The target is an ArsR family transcriptional regulator from the Rhizobium/Agrobacterium group.

Target sequence: MSLSHSRRNQFVRLSSELLDAMANAQRLAILSILIGEEISVGSLSKRIGLSQSALSQHLSRLRSAGLVVTRRDAQTIYYRCEDSGVKQLVATLSELFPSKTPPASFGV

Starting minibinder sequence: SIEEVIDKYIDEVVEFLKRKGVDLKNPDEKDEDVQDGFAYIVMMLQEELETEFDEDEFEYILKLYLEKLRERGQ

Predicted complex (target, then binder):
């Protein structure tokens, strides 16, 4: 197997996995918040308006995809997104849809 | 088991919630501190059991978490 075939297969697989993880309205909204700030699960739940079980499922999916990382401070779990692919895709999507309502995830 | 891990960590969460002034007799699912406690329990479960959970399993874990909080609030 040549290196170019191996790299092409890896590209297709990794790209597909990234897009699958992002192809959900709630996960895209969550990522849009998490690329801009580190936030506790409780605060994120309140901002997004999801039940605890639904938010936990989405965060688990994103964590398994390697798109978010956590930090523990005692009994508080903070999430953030440092993934450059997510940041670039969200930026591109924002350029494609600039006339829409500002996402709540970018509020002050 | 899920229950054994929750039992291992639940008292830490109870202490955390008491410091935040949460009423354990009637824990509110929408309370941010109750939600932070749940997220802590989920993380301990995922680390100790080395597994991910589906939505039905998260619902079960949430119900059990709330029950164990109420028990400690009696």

All structures and binding effects described here are computed predictions, not laboratory measurements.

Round 1 edits two aromatic binder residues: Y40, which rests against target R72, Q75 and I77, and F58, which covers target S53, S56, Q57 and S60. Might the Y40N and F58T variant be expected to bind more poorly?

Result: Yes, poorer binding is expected, and the starting sequence remains the working design. The variant cannot be placed reliably on the target. Losing ring surface may be the cause, but the two edits cannot be separated.

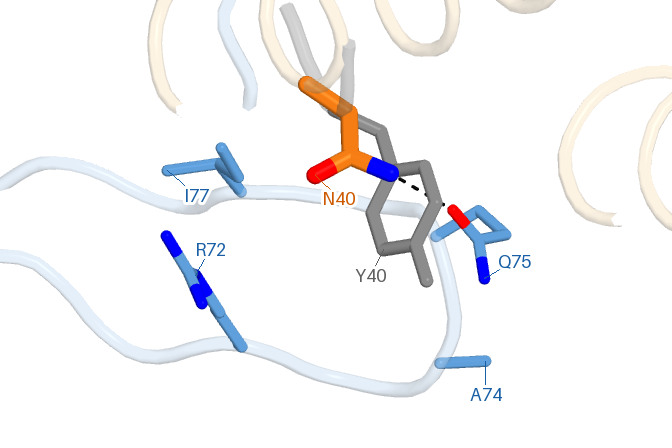
Y40N beside target R72, A74, Q75 and I77, with the old side chain gray, the new one orange and target residues blue. Dashes in these pictures mark polar contacts in a single prediction; the text follows the consensus of the predictions, so the two can differ.

In round 2, binder L62 in helix 3 lies against target Q52. What verdict would you give L62M?

Result: Neutral; predicted binding is about flat, so leucine stays. Methionine meets the same glutamine, suggesting that either hydrophobic side chain can serve.

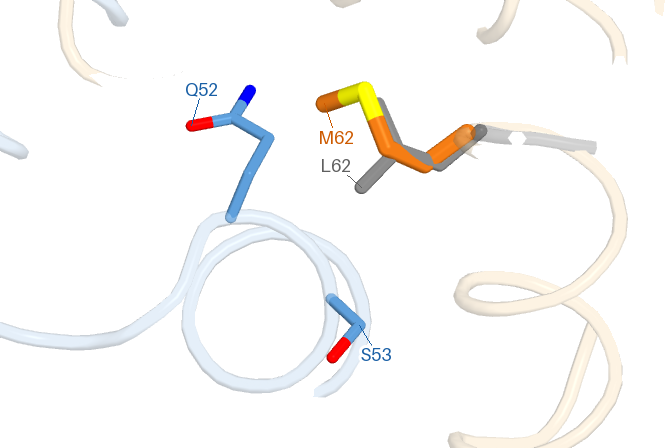
L62M near target Q52 and S53.

Round 3 edits helix 2, where binder V34 grazes target Q52 and binder D36 hydrogen-bonds to target S40 and the G42 backbone. Can you determine whether binding rises after V34Q and D36V?

Result: No, predicted binding falls sharply, and no dependable bound arrangement emerges. Valine's side chain cannot accept the aspartate's hydrogen bonds, a plausible cause, though V34Q may contribute.

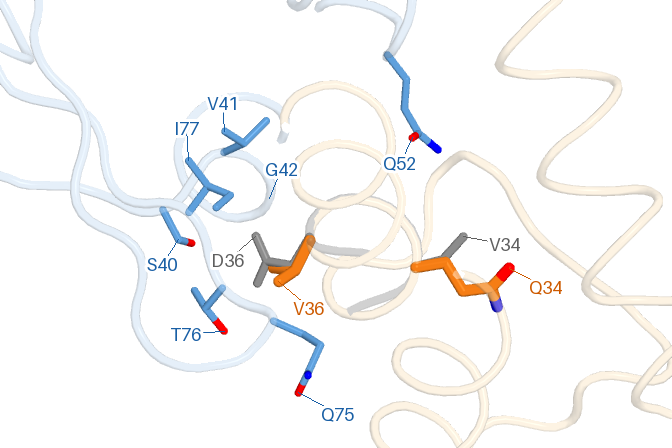
D36V and V34Q overlaid on the earlier design's pose, near target S40, V41, G42 and Q52.

In round 4, binder loop residue E52 hydrogen-bonds to target S60, beside the stretch of helix that binder F58 covers. Might E52Q with F58H be expected to weaken binding?

Result: No; the variant should bind better, and both edits enter the working design. Binder Q52 lies against target S64, while binder H58 retains contact with target S53, S56 and Q57 and hydrogen-bonds to S56. A polar ring may suit this serine-rich surface, although either edit could supply the gain.

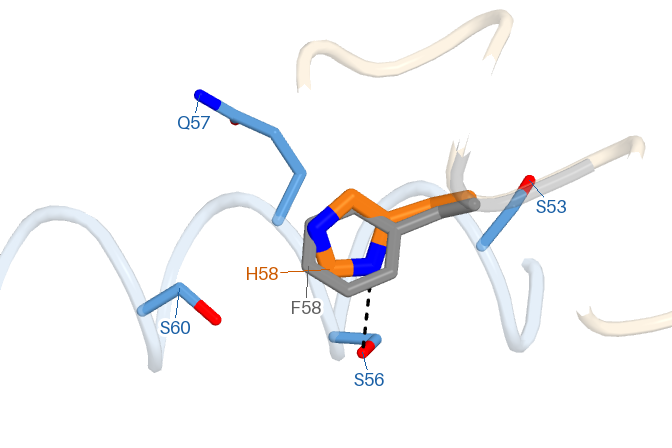
F58H facing target S53, S56, Q57 and S60.

Round 5 concerns binder G37 in helix 2, which has no lasting contact with the target. What is your verdict on G37A?

Result: Neutral; modelled binding hardly moves, and glycine stays. Alanine generally favors helices, but its methyl group only brushes target Q75, probably too lightly to matter.

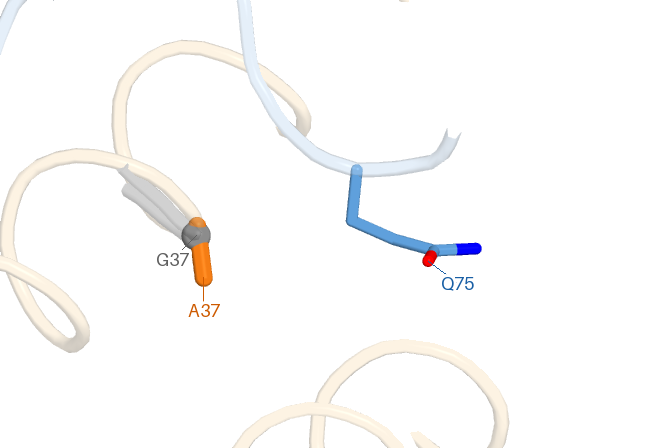
G37A near target Q75.

In round 6, binder Q46 in helix 2 hydrogen-bonds to target S60. Does predicted binding rise after Q46E?

Result: Yes, it is predicted to rise, and E46 joins the working design. Glutamate keeps that bond and adds a salt bridge to target R63. The benefit likely comes from adding a complementary charge without changing reach.

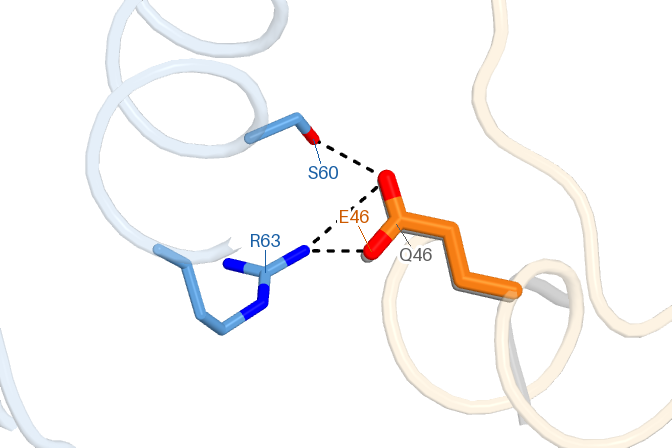
Q46E beside target S60 and R63.

Round 7 edits binder E47, which forms a salt bridge with target R72, and binder L62, which leans on target Q52. Might the E47A and L62K variant be expected to bind more poorly?

Result: Yes, far poorer binding is expected. Alanine loses the bridge, while lysine still meets target Q52. Both edits make the binder less negative, which may suit an arginine-bearing site badly, but neither is tested alone.

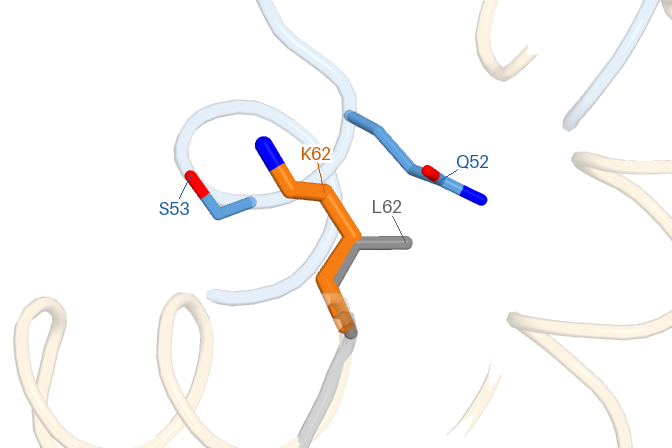
L62K near target Q52 and S53.

Round 8 returns to binder E46, the partner of target S60 and R63. What verdict would you give E46S?

Result: Unfavorable; computed binding goes down. Serine holds neither partner, presumably because it is short and uncharged.

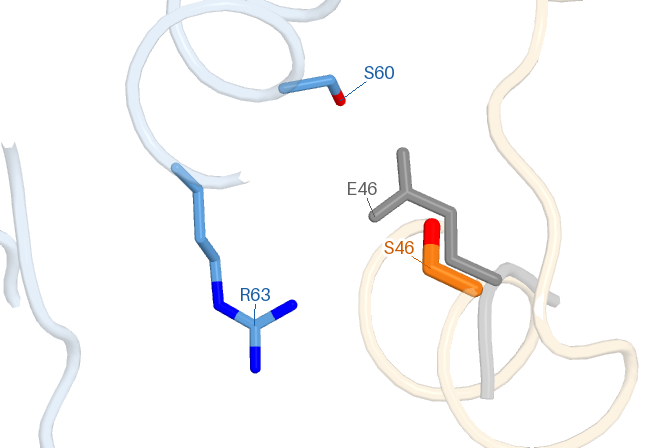
E46S with target S60 and R63.

In round 9, binder M44 skims target R72, and binder E59 in helix 3 rests on target S53. Can you determine whether binding rises after M44G and E59N?

Result: No, it is predicted to fall, even though asparagine hydrogen-bonds to target S53. Glycine makes no sustained contact and may loosen helix 2, where binder E32 and D36 give up hydrogen bonds. Either edit could be responsible.

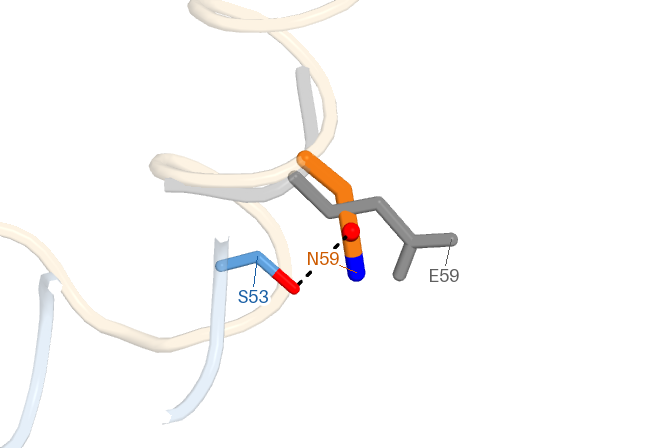
E59N next to target S53.

Round 10 edits two rings in helix 2: binder F38, against target Q52 and S56, and binder Y40, now against target Q75. Might F38Q with Y40L be expected to weaken binding?

Result: Yes, weaker binding is expected. Glutamine hydrogen-bonds to target Q52 and leucine touches target R72, Q75 and I77, while the R72 salt bridge passes from binder E47 to E12. These contacts may not make up for the lost aromatic surface.

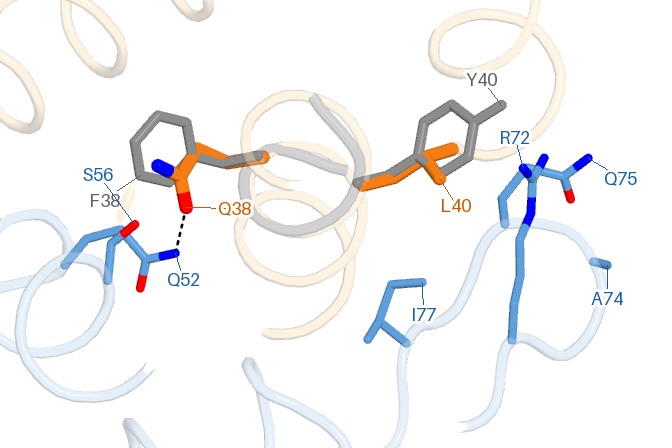
Y40L and F38Q among target Q52, S56, R72, Q75 and I77.

Round 11 edits only binder Y40, still resting on target Q75. How would you judge Y40S?

Result: Unfavorable; predicted binding goes down, although serine hydrogen-bonds to target R72 and Q75. Tyrosine's broad ring seems worth more than those bonds, consistent with the earlier variants containing Y40N and Y40L.

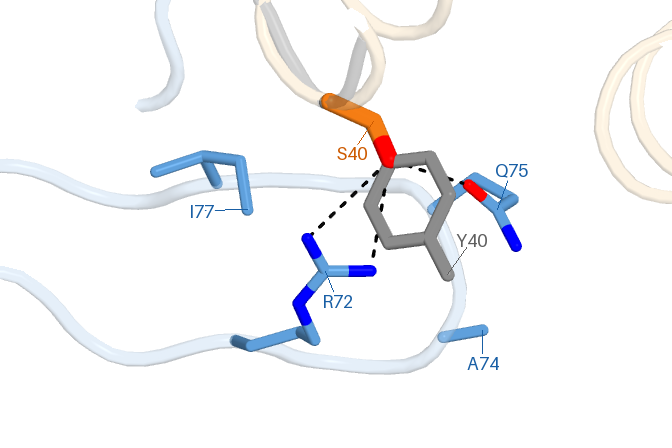
Y40S beside target R72, A74, Q75 and I77.

In round 12, binder V42 in helix 2 has only glancing contact with target S56. Does predicted binding rise after V42D?

Result: No, it falls in the prediction. Aspartate is just as marginal a contact, and target S56 loses its packing with binder F38 and its hydrogen bond to binder H58. The charge may unsettle these neighbors.

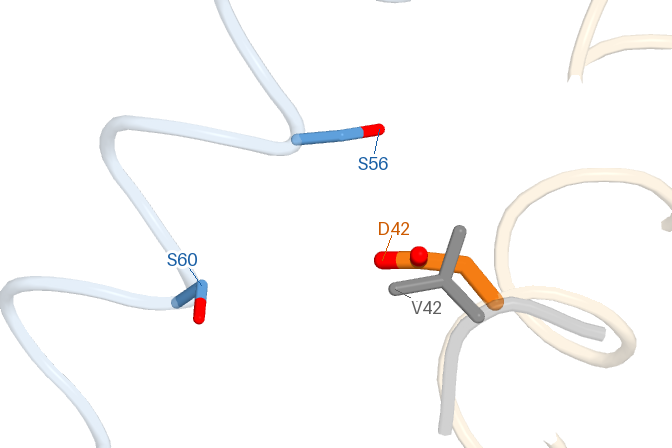
V42D near target S56 and S60.

Round 13 edits binder E47, paired with target R72, and binder E59, against target S53. Might the E47F and E59K variant be expected to bind more poorly?

Result: Yes, poorer binding is expected. Lysine still touches target S53, but phenylalanine finds no regular partner. As in round 7, the lost salt bridge and reduced negative charge are plausible causes, with neither edit isolated.

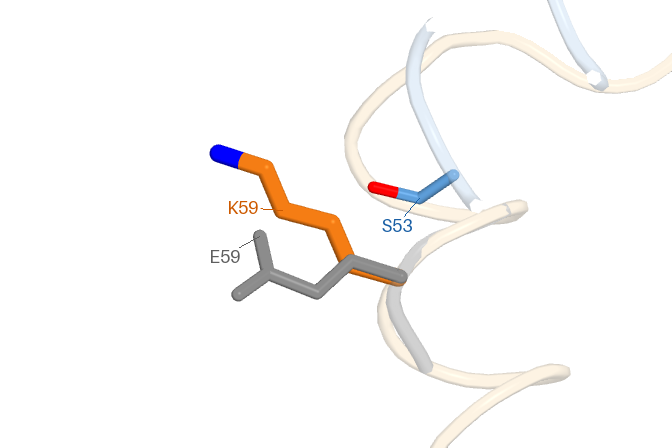
E59K next to target S53.

In round 14, binder M43 in helix 2 lies across target R63 and T70. What verdict would you give M43E?

Result: Unfavorable; modelled binding goes down. Glutamate hydrogen-bonds to target T70, forms a salt bridge with R72 and touches I77, so contacts alone do not explain the decline. Stripping water from its charge may cost more than they return.

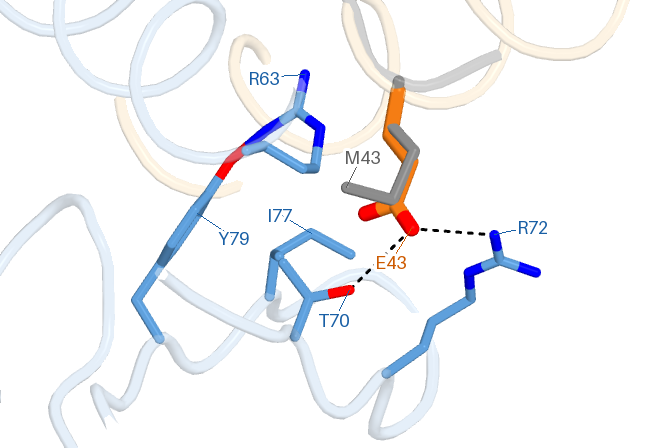
M43E among target R63, T70, R72, I77 and Y79.

In round 15, binder Q35 in helix 2 hydrogen-bonds to target S45 and presses against target Q52. Can you determine whether binding rises after Q35A?

Result: Yes, predicted binding rises, and A35 enters the working design. Alanine only grazes target V41, G42, S45 and Q52, so the contacts offer no clear explanation. A small, helix-favoring residue may simply fit with less strain.

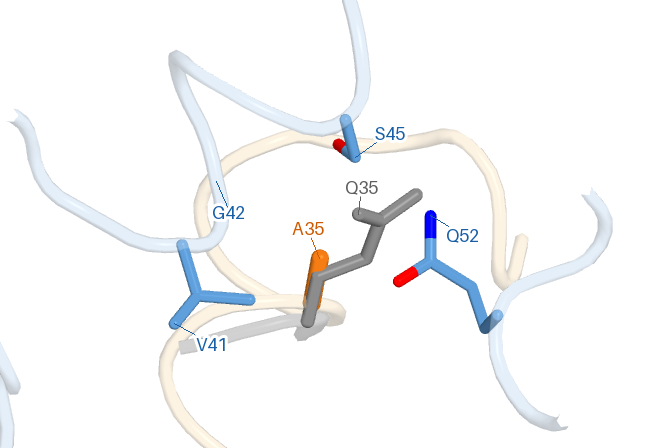
Q35A near target V41, G42, S45 and Q52.

In round 16, binder E55 in helix 3 just reaches target Q57. Might the E55Y variant be expected to bind more poorly?

Result: No; predicted binding is similar, and glutamate stays. Tyrosine settles against target A54 and Q57, but extra contact here apparently adds little.

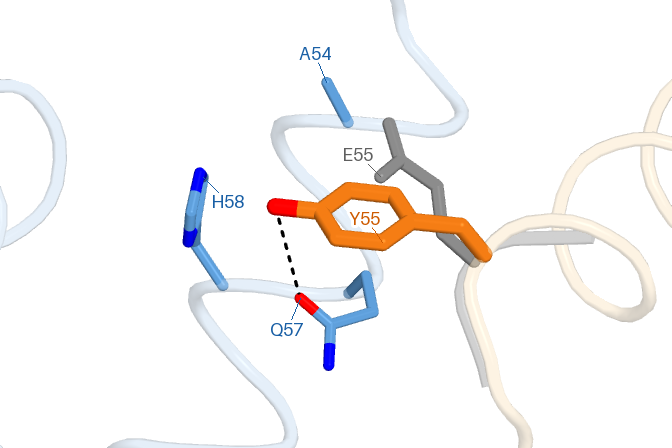
E55Y beside target A54, Q57 and H58.

The best design overall carries Q35A, Q46E, E52Q and F58H. It is predicted to bind far better than the start, with a confidently modelled interface.

Final sequence: SIEEVIDKYIDEVVEFLKRKGVDLKNPDEKDEDVADGFAYIVMMLEEELETQFDEDEHEYILKLYLEKLRERGQ

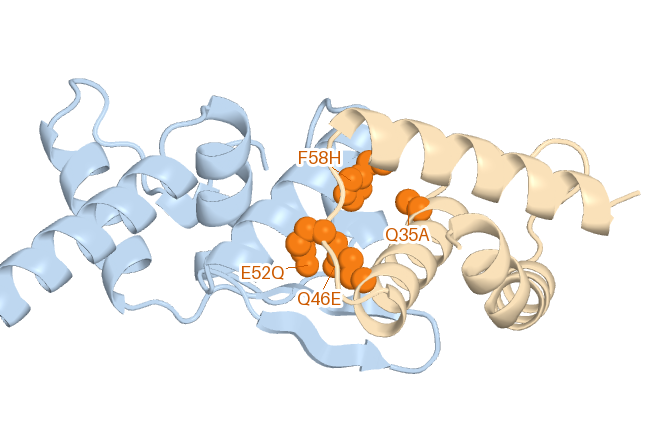
The whole final complex, with the target pale blue, the binder pale orange and side chains that differ from the start as orange spheres.

The predictions favor a binder whose helix 2 combines well-placed acids with nonpolar surface. The clearest case is glutamate at 46, reaching target S60 and R63. Binder D36, bonded to the backbone of target V41 and G42, and binder E47, paired with target R72, also look worth keeping, though that evidence comes from paired edits. Around them, the favored residues are alanine at 35, tyrosine at 40 against target Q75, methionine at 43 against target R63, T70 and I77, and probably phenylalanine at 38.

Along the target's serine-rich helix, the predictions favor binder Q52 and H58 as a pair, with leucine or methionine at 62. They discourage acids at binder positions 42 and 43 and serine at 40 or 46. A new hydrogen bond or salt bridge does not guarantee better predicted binding, especially when it replaces a large side chain that already fits.